Researcher: The target is a mandelate racemase/muconate lactonizing enzyme N-terminal domain-containing protein from Paenibacillus.

Its sequence is: MSLFLENSSFPIELPQHVNISRIELFVIPALAVDSTGFRVCLRLTSDLGIGWSEQFICENDASFDLEHWRELLQSFIGRFPLTSVTERLTEIIMSRGESDKRVCQMFITGMEQIREMGMMPGIGSVTAFQAEESVLQQRAVAYLSLD

The starting minibinder is: DEPIDGKPIRIGIFYPRENKTYYIELSKDGYLEIVVEKNGVVVKIVKAKVKTYDEFNRIVRKVLSQ

This is the structural model for those sequences.
């Protein structure tokens, strides 16, 4: 559900489609309070904006499979109705295993950022990931780019 | 299994610690090319004509597992 329609006093055309042109993953070694693992960062590039999402994944976590994630994420590259993207993500979360659910949750978080940037770009003033981009690529144990 | 159709696919995979890069391209007509670089040098090229996305993914996985 978009907030654009509910909060606008001017006519605003609600986007019906999104063109997801690029999806990137950064897999970076990381430590949490009581575990070793990876900071996995996902960046979505679309005609509606850029979204960012990250999660910590323990190194023993069987739900993390980069090639399987690549295959699933590849299916979202392209131009689609927004409702279609949302429906596909929801269906995967409801019906598939933990690995698919986790990457879809990251995707949804990225899409939520894209929608928020379109409404109120000032909240996204912390764009440290842009300044870190080359450092993230060099610190990563794996980097994936899909387009 | 879906037949190849639609827009071309481009995939880049980089493993910095091994200094190894995969460049993967699939045309809308099913022409697949995978270029493997290690230490800045091309060490392998795979070219194939694929009919379905399942065939495409199998070849990609095979190359990545090497």
């Amino acid at each position: 559900m978009s907030l654009f329609l509910e909060n606008s006093s001017f006519p605003i055309e609600l986007p019906q489609h999104v063109n997801i042109s690029r999806i990137e993953l950064f897999v970076i070694p990381a430590l949490a309070v009581d575990s070793t693992g990876f900071r996995v960062c996902l960046r979505l590039t679309s005609d509606l904006g850029i979204g960012w999402s990250e999660q910590f994944i323990c190194e023993n976590d069987a739900s993390f499979d980069l090639e399987h994630w690549r295959e699933l994420l590849q299916s979202f590259i392209g131009r689609f109705p927004l409702t279609s993207v949302t429906e596909r993500l929801t269906e995967i979360i409801m019906s598939r295993g933990e690995s698919d659910k986790r990457v879809c949750q990251m995707f949804i978080t990225g899409m939520e950022q894209i929608r928020e940037m379109g409404m109120m770009p000032g909240i996204g003033s912390v764009t440290a990931f842009q300044a870190e981009e080359s450092v993230l690529q060099q610190r990563a144990v794996a980097y994936l780019s899909l387009d | 299994d879906e037949p190849i159709d639609g827009k071309p696919i481009r995939i880049g995979i980089f493993y910095p610690r091994e200094n190894k890069t995969y460049y993967i391209e699939l045309s809308k007509d099913g022409y697949l090319e995978i270029v493997v670089e290690k230490n800045g040098v091309v060490v392998k090229i795979v070219k194939a004509k694929v009919k379905t996305y399942d065939e495409f993914n199998r070849i990609v996985r095979k190359v990545l597992s090497q």

Modeller: The structures and binding changes discussed here are all computed predictions, with nothing measured.

Researcher: How would you describe the impact of the binder swap N57D?

Modeller: Strongly negative, most likely. Asn57, on the binder's helix, hydrogen-bonds to target Arg70 and rests against target Glu71. With aspartate, no reliable bound arrangement emerges. The shape is similar, so the trouble may be a new negative charge beside Glu71.

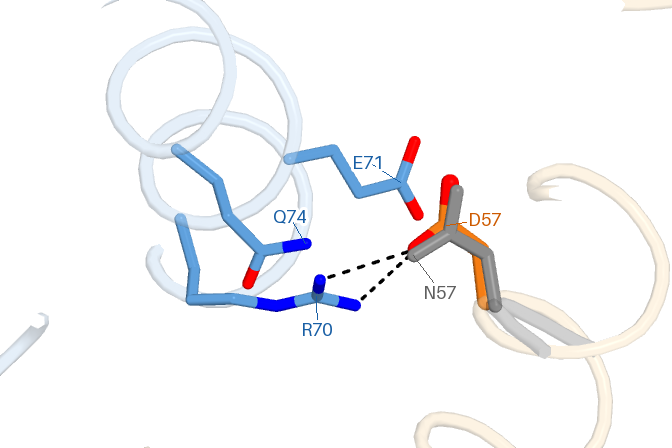
N57D beside target Arg70, Glu71 and Gln74, with the old side chain gray, the new one orange and target residues blue. Dashes in these pictures mark polar contacts in a single prediction; the text counts only contacts that most of the models share.

Researcher: Estimate whether P16N improves, impairs or maintains binding.

Modeller: It likely impairs it severely. The binder's Pro16 sits in a loop against target Ala140 and Val141, and the variant has no convincing docked position. A polar amide may be a poor match for that nonpolar patch.

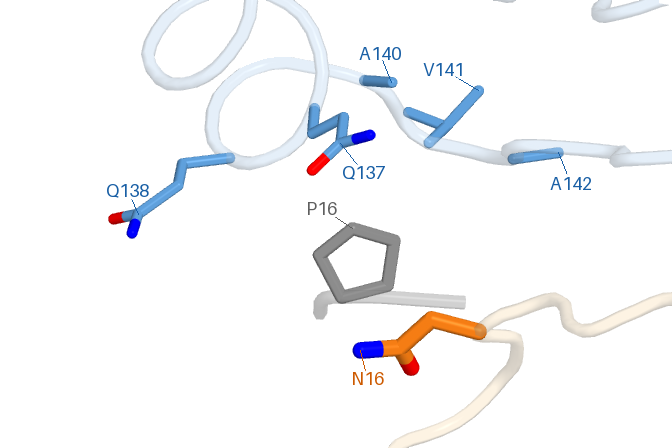
P16N overlaid on the earlier design's pose, near target Ala140, Val141 and Ala142.

Researcher: Can the I11T variant out-bind the best design so far?

Modeller: No, it is predicted to fall short. Ile11, on the binder's first strand, lies against target Arg70 and Leu146. Threonine keeps the Leu146 contact and adds a hydrogen bond to target Gln74, but loses Arg70. The new bond apparently doesn't repay the lost packing.

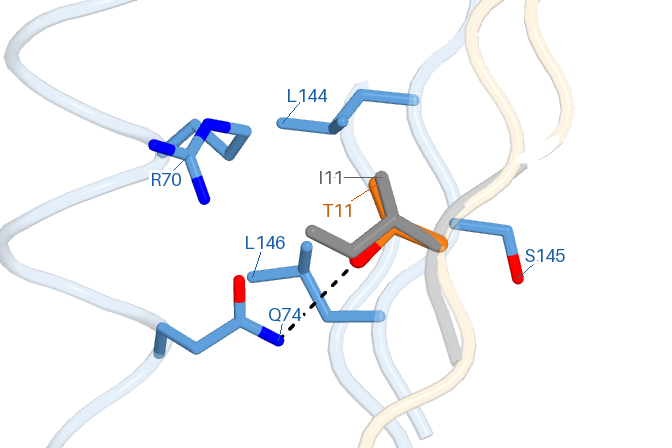
I11T among target Arg70, Gln74 and Leu146.

Researcher: Is it true that K7Y would leave binding unaffected?

Modeller: No, predicted binding drops sharply. The binder's loop residue Lys7 only grazes target Ile77 and Gly78, yet with tyrosine the complex becomes uncertain. The ring may be hard to accommodate, though such light contacts don't explain so large a loss.

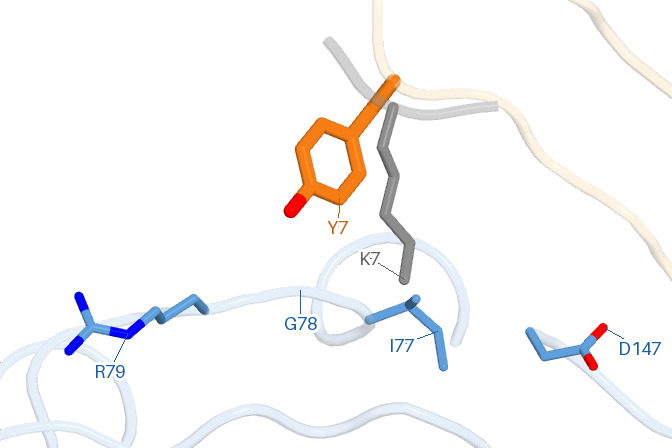
K7Y superimposed on the earlier design's pose, near target Ile77 and Gly78.

Researcher: With P16L, would the binder hold the target more firmly?

Modeller: No, about as firmly as before, by prediction. Leucine preserves the loop's contacts with target Ala140 and Val141 and adds a backbone hydrogen bond to Val141, while binder Tyr15 gains contact with target Leu66. These additions bring no clear benefit, so proline stays. Set beside asparagine, the result suggests that nonpolar character matters here.

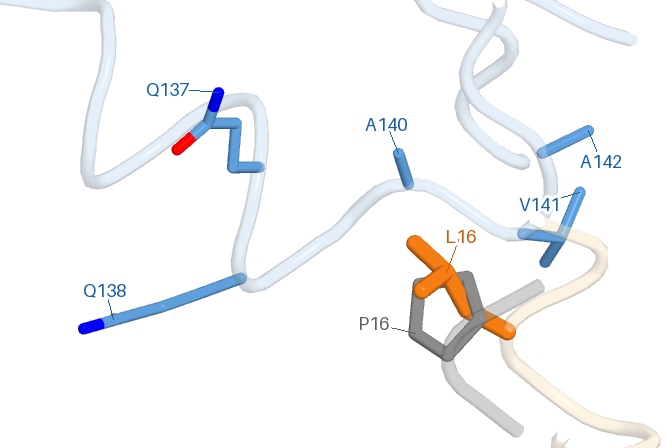
P16L next to target Ala140 and Val141.

Researcher: Is the G12T variant a stronger binder?

Modeller: Yes, it is modelled as stronger and becomes the best design so far. Binder Gly12, in the first strand, makes a backbone hydrogen bond with target Ser145, and threonine does the same, so the contacts don't explain the gain. Possibly threonine, which favors strands, steadies a segment that glycine leaves flexible.

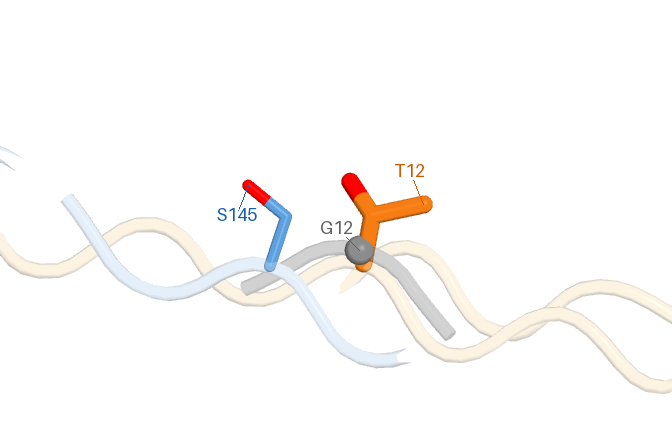
G12T alongside target Ser145.

Researcher: With G12T carried forward, what impact does I11W have?

Modeller: A very negative one, most likely. The binder's Ile11 fits against target Arg70 and Leu146, whereas tryptophan yields no dependable complex. Since the smaller, more polar threonine also loses ground, this site seems to suit a medium-sized hydrophobic side chain.

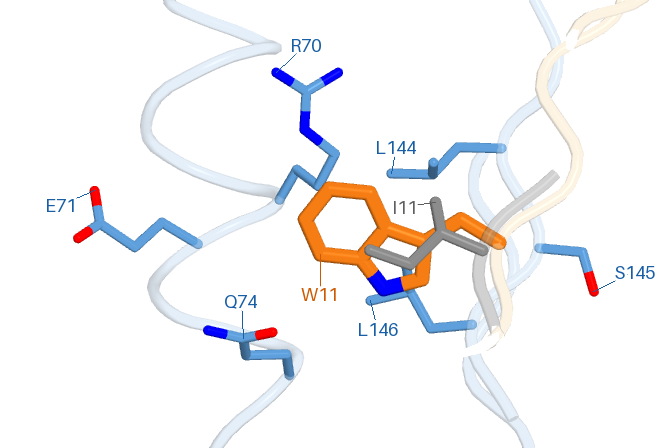
I11W with target Arg70, Gln74, Leu144 and Leu146.

Researcher: Would you expect N57K to improve, impair or maintain binding?

Modeller: I expect it to impair binding badly. Binder Asn57 engages target Arg70 and Glu71, but the lysine variant cannot be placed with confidence. A positive charge might complement Glu71, yet it would also sit near Arg70, which may repel it.

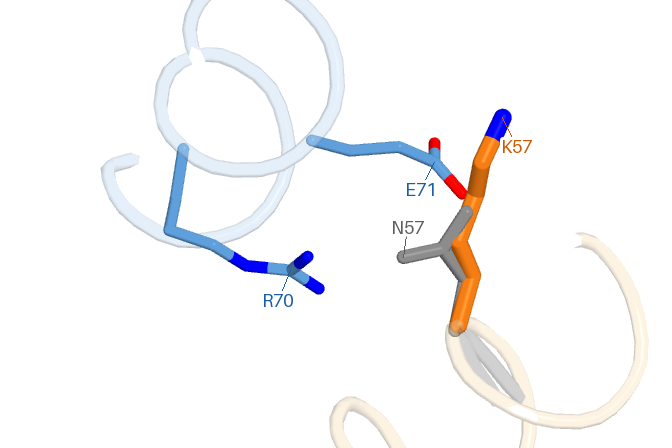
N57K laid over the earlier design's pose, beside target Arg70 and Glu71.

Researcher: Can N57R beat the best design so far?

Modeller: No, it falls far short in the predictions. Arginine offers hydrogen-bond donors, but no trustworthy arrangement replaces asparagine's contacts with target Arg70 and Glu71. Both signs of charge fare poorly, suggesting that a compact, neutral amide suits these oppositely charged neighbors.

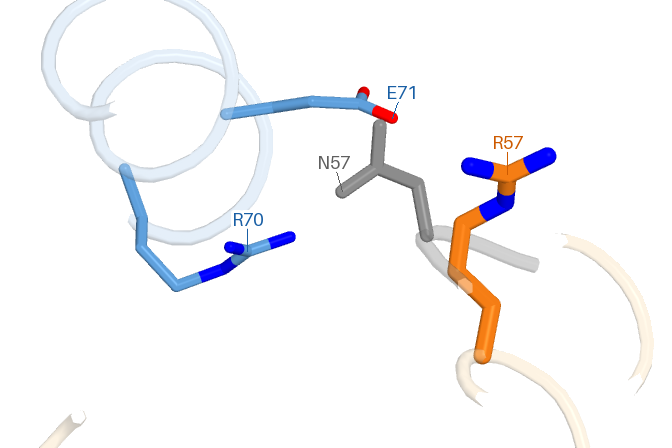
N57R near target Arg70 and Glu71.

Researcher: Would Y15V leave binding unchanged?

Modeller: No, computed binding falls steeply. Tyr15 ends the binder's first strand and leans on target Ala142. With valine, the binding mode is unresolved. Valine generally suits strands, but it may be too short to cover the surface that the ring does.

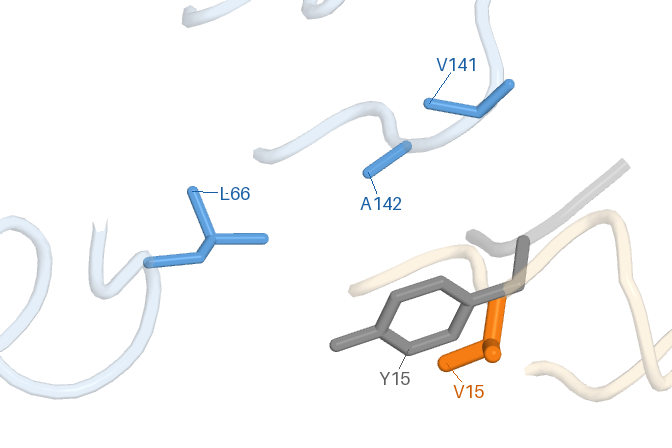
Y15V overlaid on the earlier design's pose, with target Leu66, Val141 and Ala142.

Researcher: Would P8Y give the binder a firmer hold?

Modeller: No, the expected hold is about the same. Binder Pro8 lies in a loop without lasting target contact, and tyrosine merely brushes target Asp147. The ring probably buries too little surface to matter, and the swap isn't kept.

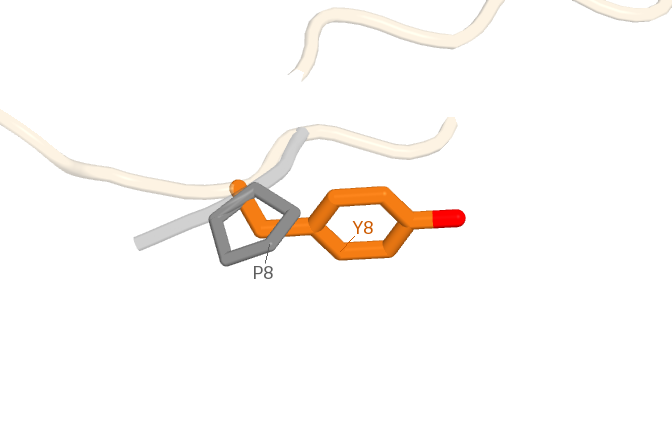
P8Y, with no target residue close enough to show.

Researcher: Does K7A make a stronger binder?

Modeller: No, it is predicted to bind about as well, so lysine stays. In the best design so far, binder Lys7 touches target Ile77 and hydrogen-bonds to its backbone. Alanine gives up both, so they seem dispensable. The loss with K7Y therefore probably reflects adding tyrosine more than removing lysine.

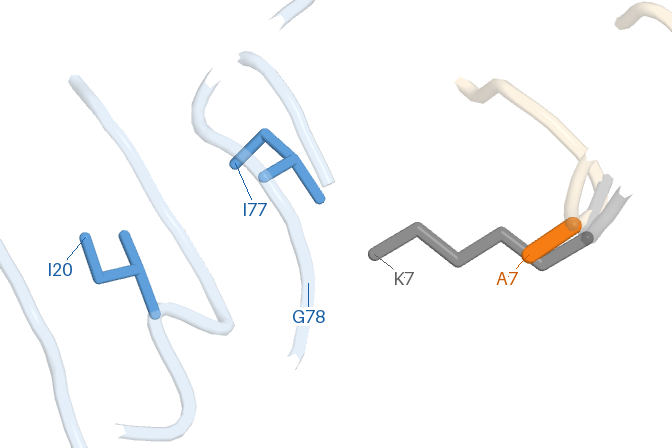
K7A near target Ile20, Ile77 and Gly78.

Researcher: How would you describe the effect of Y15W?

Modeller: Heavily negative, most likely. Where binder Tyr15 rests on target Ala142, tryptophan leaves no well-defined complex. An aromatic ring alone is apparently insufficient. With valine also faring badly, the site may depend on tyrosine's particular size and shape.

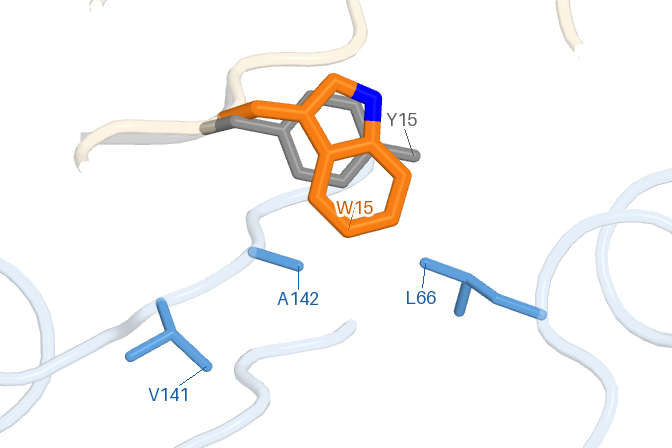
Y15W beside target Leu66, Val141 and Ala142.

Researcher: Does K44R improve, impair or maintain binding?

Modeller: It likely maintains it, and isn't adopted. At this position on the binder's fourth strand, neither lysine nor arginine has sustained contact with the target. Keeping the same charge away from the interface plausibly changes little.

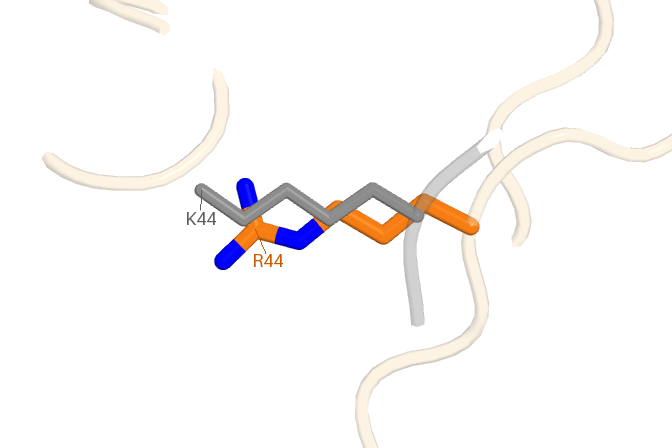
K44R, with no target residue near enough to be drawn.

Researcher: Can the R10Y variant out-bind the best design so far?

Modeller: No, its modelled binding is weaker. Arg10, on the binder's first strand, meets target Asp147 through a backbone hydrogen bond, packing and a salt bridge. Tyrosine retains only the backbone bond. Binder Ile11 picks up contact with target Gln74, but that seemingly cannot replace the lost charge pairing and packing.

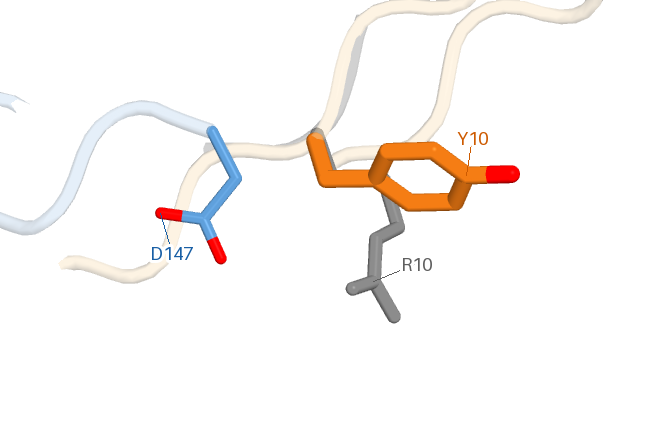
R10Y next to target Asp147.

Researcher: Is it true that S65K would leave binding unaffected?

Modeller: Yes, essentially unaffected in the predictions, so serine stays. Neither residue at the end of the binder's helix engages the target consistently. Binder Lys7 loses its hydrogen bond to the backbone of target Ile77, again suggesting that this bond contributes little.

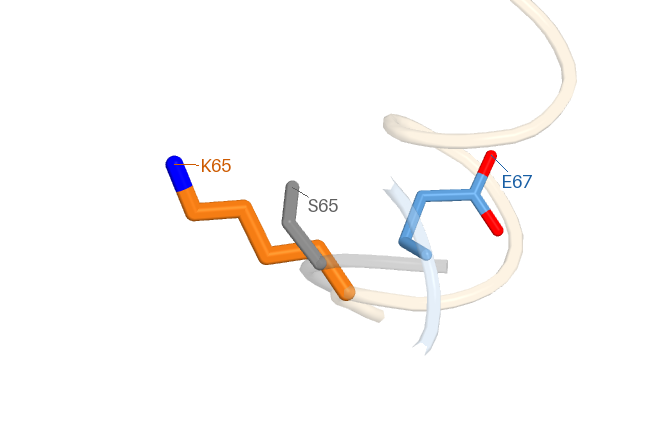
S65K shown with target Glu67.

Researcher: With I13E, would the binder grip more firmly?

Modeller: Yes, more firmly by prediction, making this the best design so far. Ile13, on the binder's first strand, lies against target Leu144. Glutamate keeps that contact and adds a salt bridge to target Arg70, although it approaches the like-charged target Glu67.

Elsewhere, binder Asn57 gains a hydrogen bond to target Gln74, binder Arg61 gains a salt bridge to target Asp65, and binder Ile9 loses contact with Gln74. The new polar interactions probably outweigh the costs, with glutamate's methylene groups supplying some of isoleucine's packing.

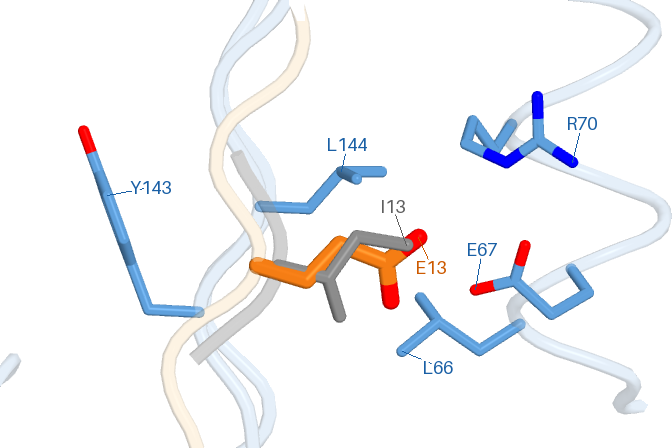
I13E among target Glu67, Arg70 and Leu144.

Researcher: On top of G12T/I13E, does F14M give a stronger binder?

Modeller: No, it is predicted to be much weaker. Like Phe14 on the binder's first strand, methionine contacts target Tyr143 and hydrogen-bonds with it through the backbone. However, binder Asn57 loses its hydrogen bonds to target Arg70 and Gln74. Binder Ile9 regains Gln74 and binder Glu13 is no longer close to target Glu67, but these changes don't rescue it. A flat ring may seat against Tyr143 better than a flexible chain, helping align the wider interface.

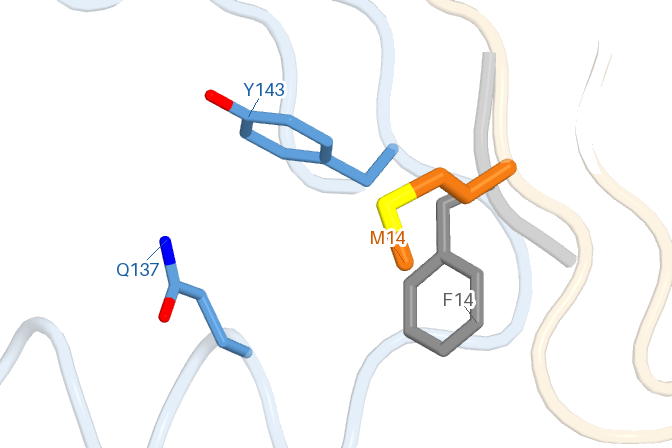
F14M beside target Gln137 and Tyr143.

Researcher: Which design is best overall?

Modeller: The G12T/I13E variant, which has a confidently modelled interface and far better predicted binding than the start.

Its sequence is: DEPIDGKPIRITEFYPRENKTYYIELSKDGYLEIVVEKNGVVVKIVKAKVKTYDEFNRIVRKVLSQ

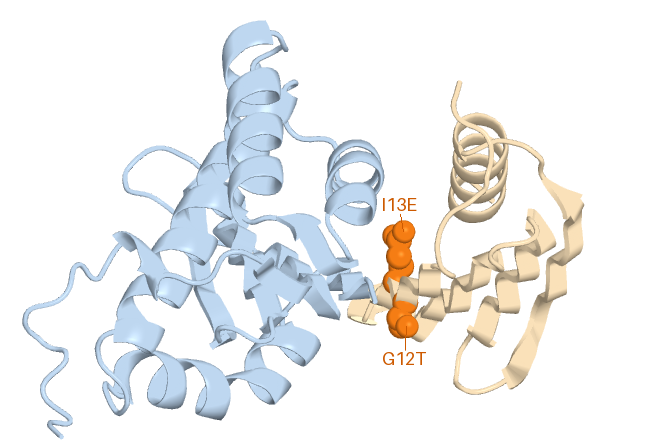
The final complex, with the target pale blue, the binder pale orange and the G12T/I13E side chains as orange spheres.

Researcher: What does this target want from a binder?

Modeller: The predictions favor a strand whose backbone pairs with target Asp147, Ser145 and Tyr143 through binder positions 10, 12 and 14. Along that binder strand, they prefer positive Arg10 for target Asp147, medium-sized hydrophobic Ile11, strand-friendly Thr12, negative Glu13 for target Arg70, and the rings of Phe14 and Tyr15. Nonpolar proline or leucine then suits binder position 16, against target Ala140 and Val141.

On the binder's helix, they favor neutral Asn57 beside target Arg70, Glu71 and Gln74. Binder Arg61 forms salt bridges with target Asp65 and Glu71, though no swap tests its importance.

In the binder, they argue against charge at 57, threonine or tryptophan at 11, methionine at 14, valine or tryptophan at 15, asparagine at 16, and tyrosine at 7 or 10. The swaps at peripheral positions 8, 44 and 65 offer no expected gain.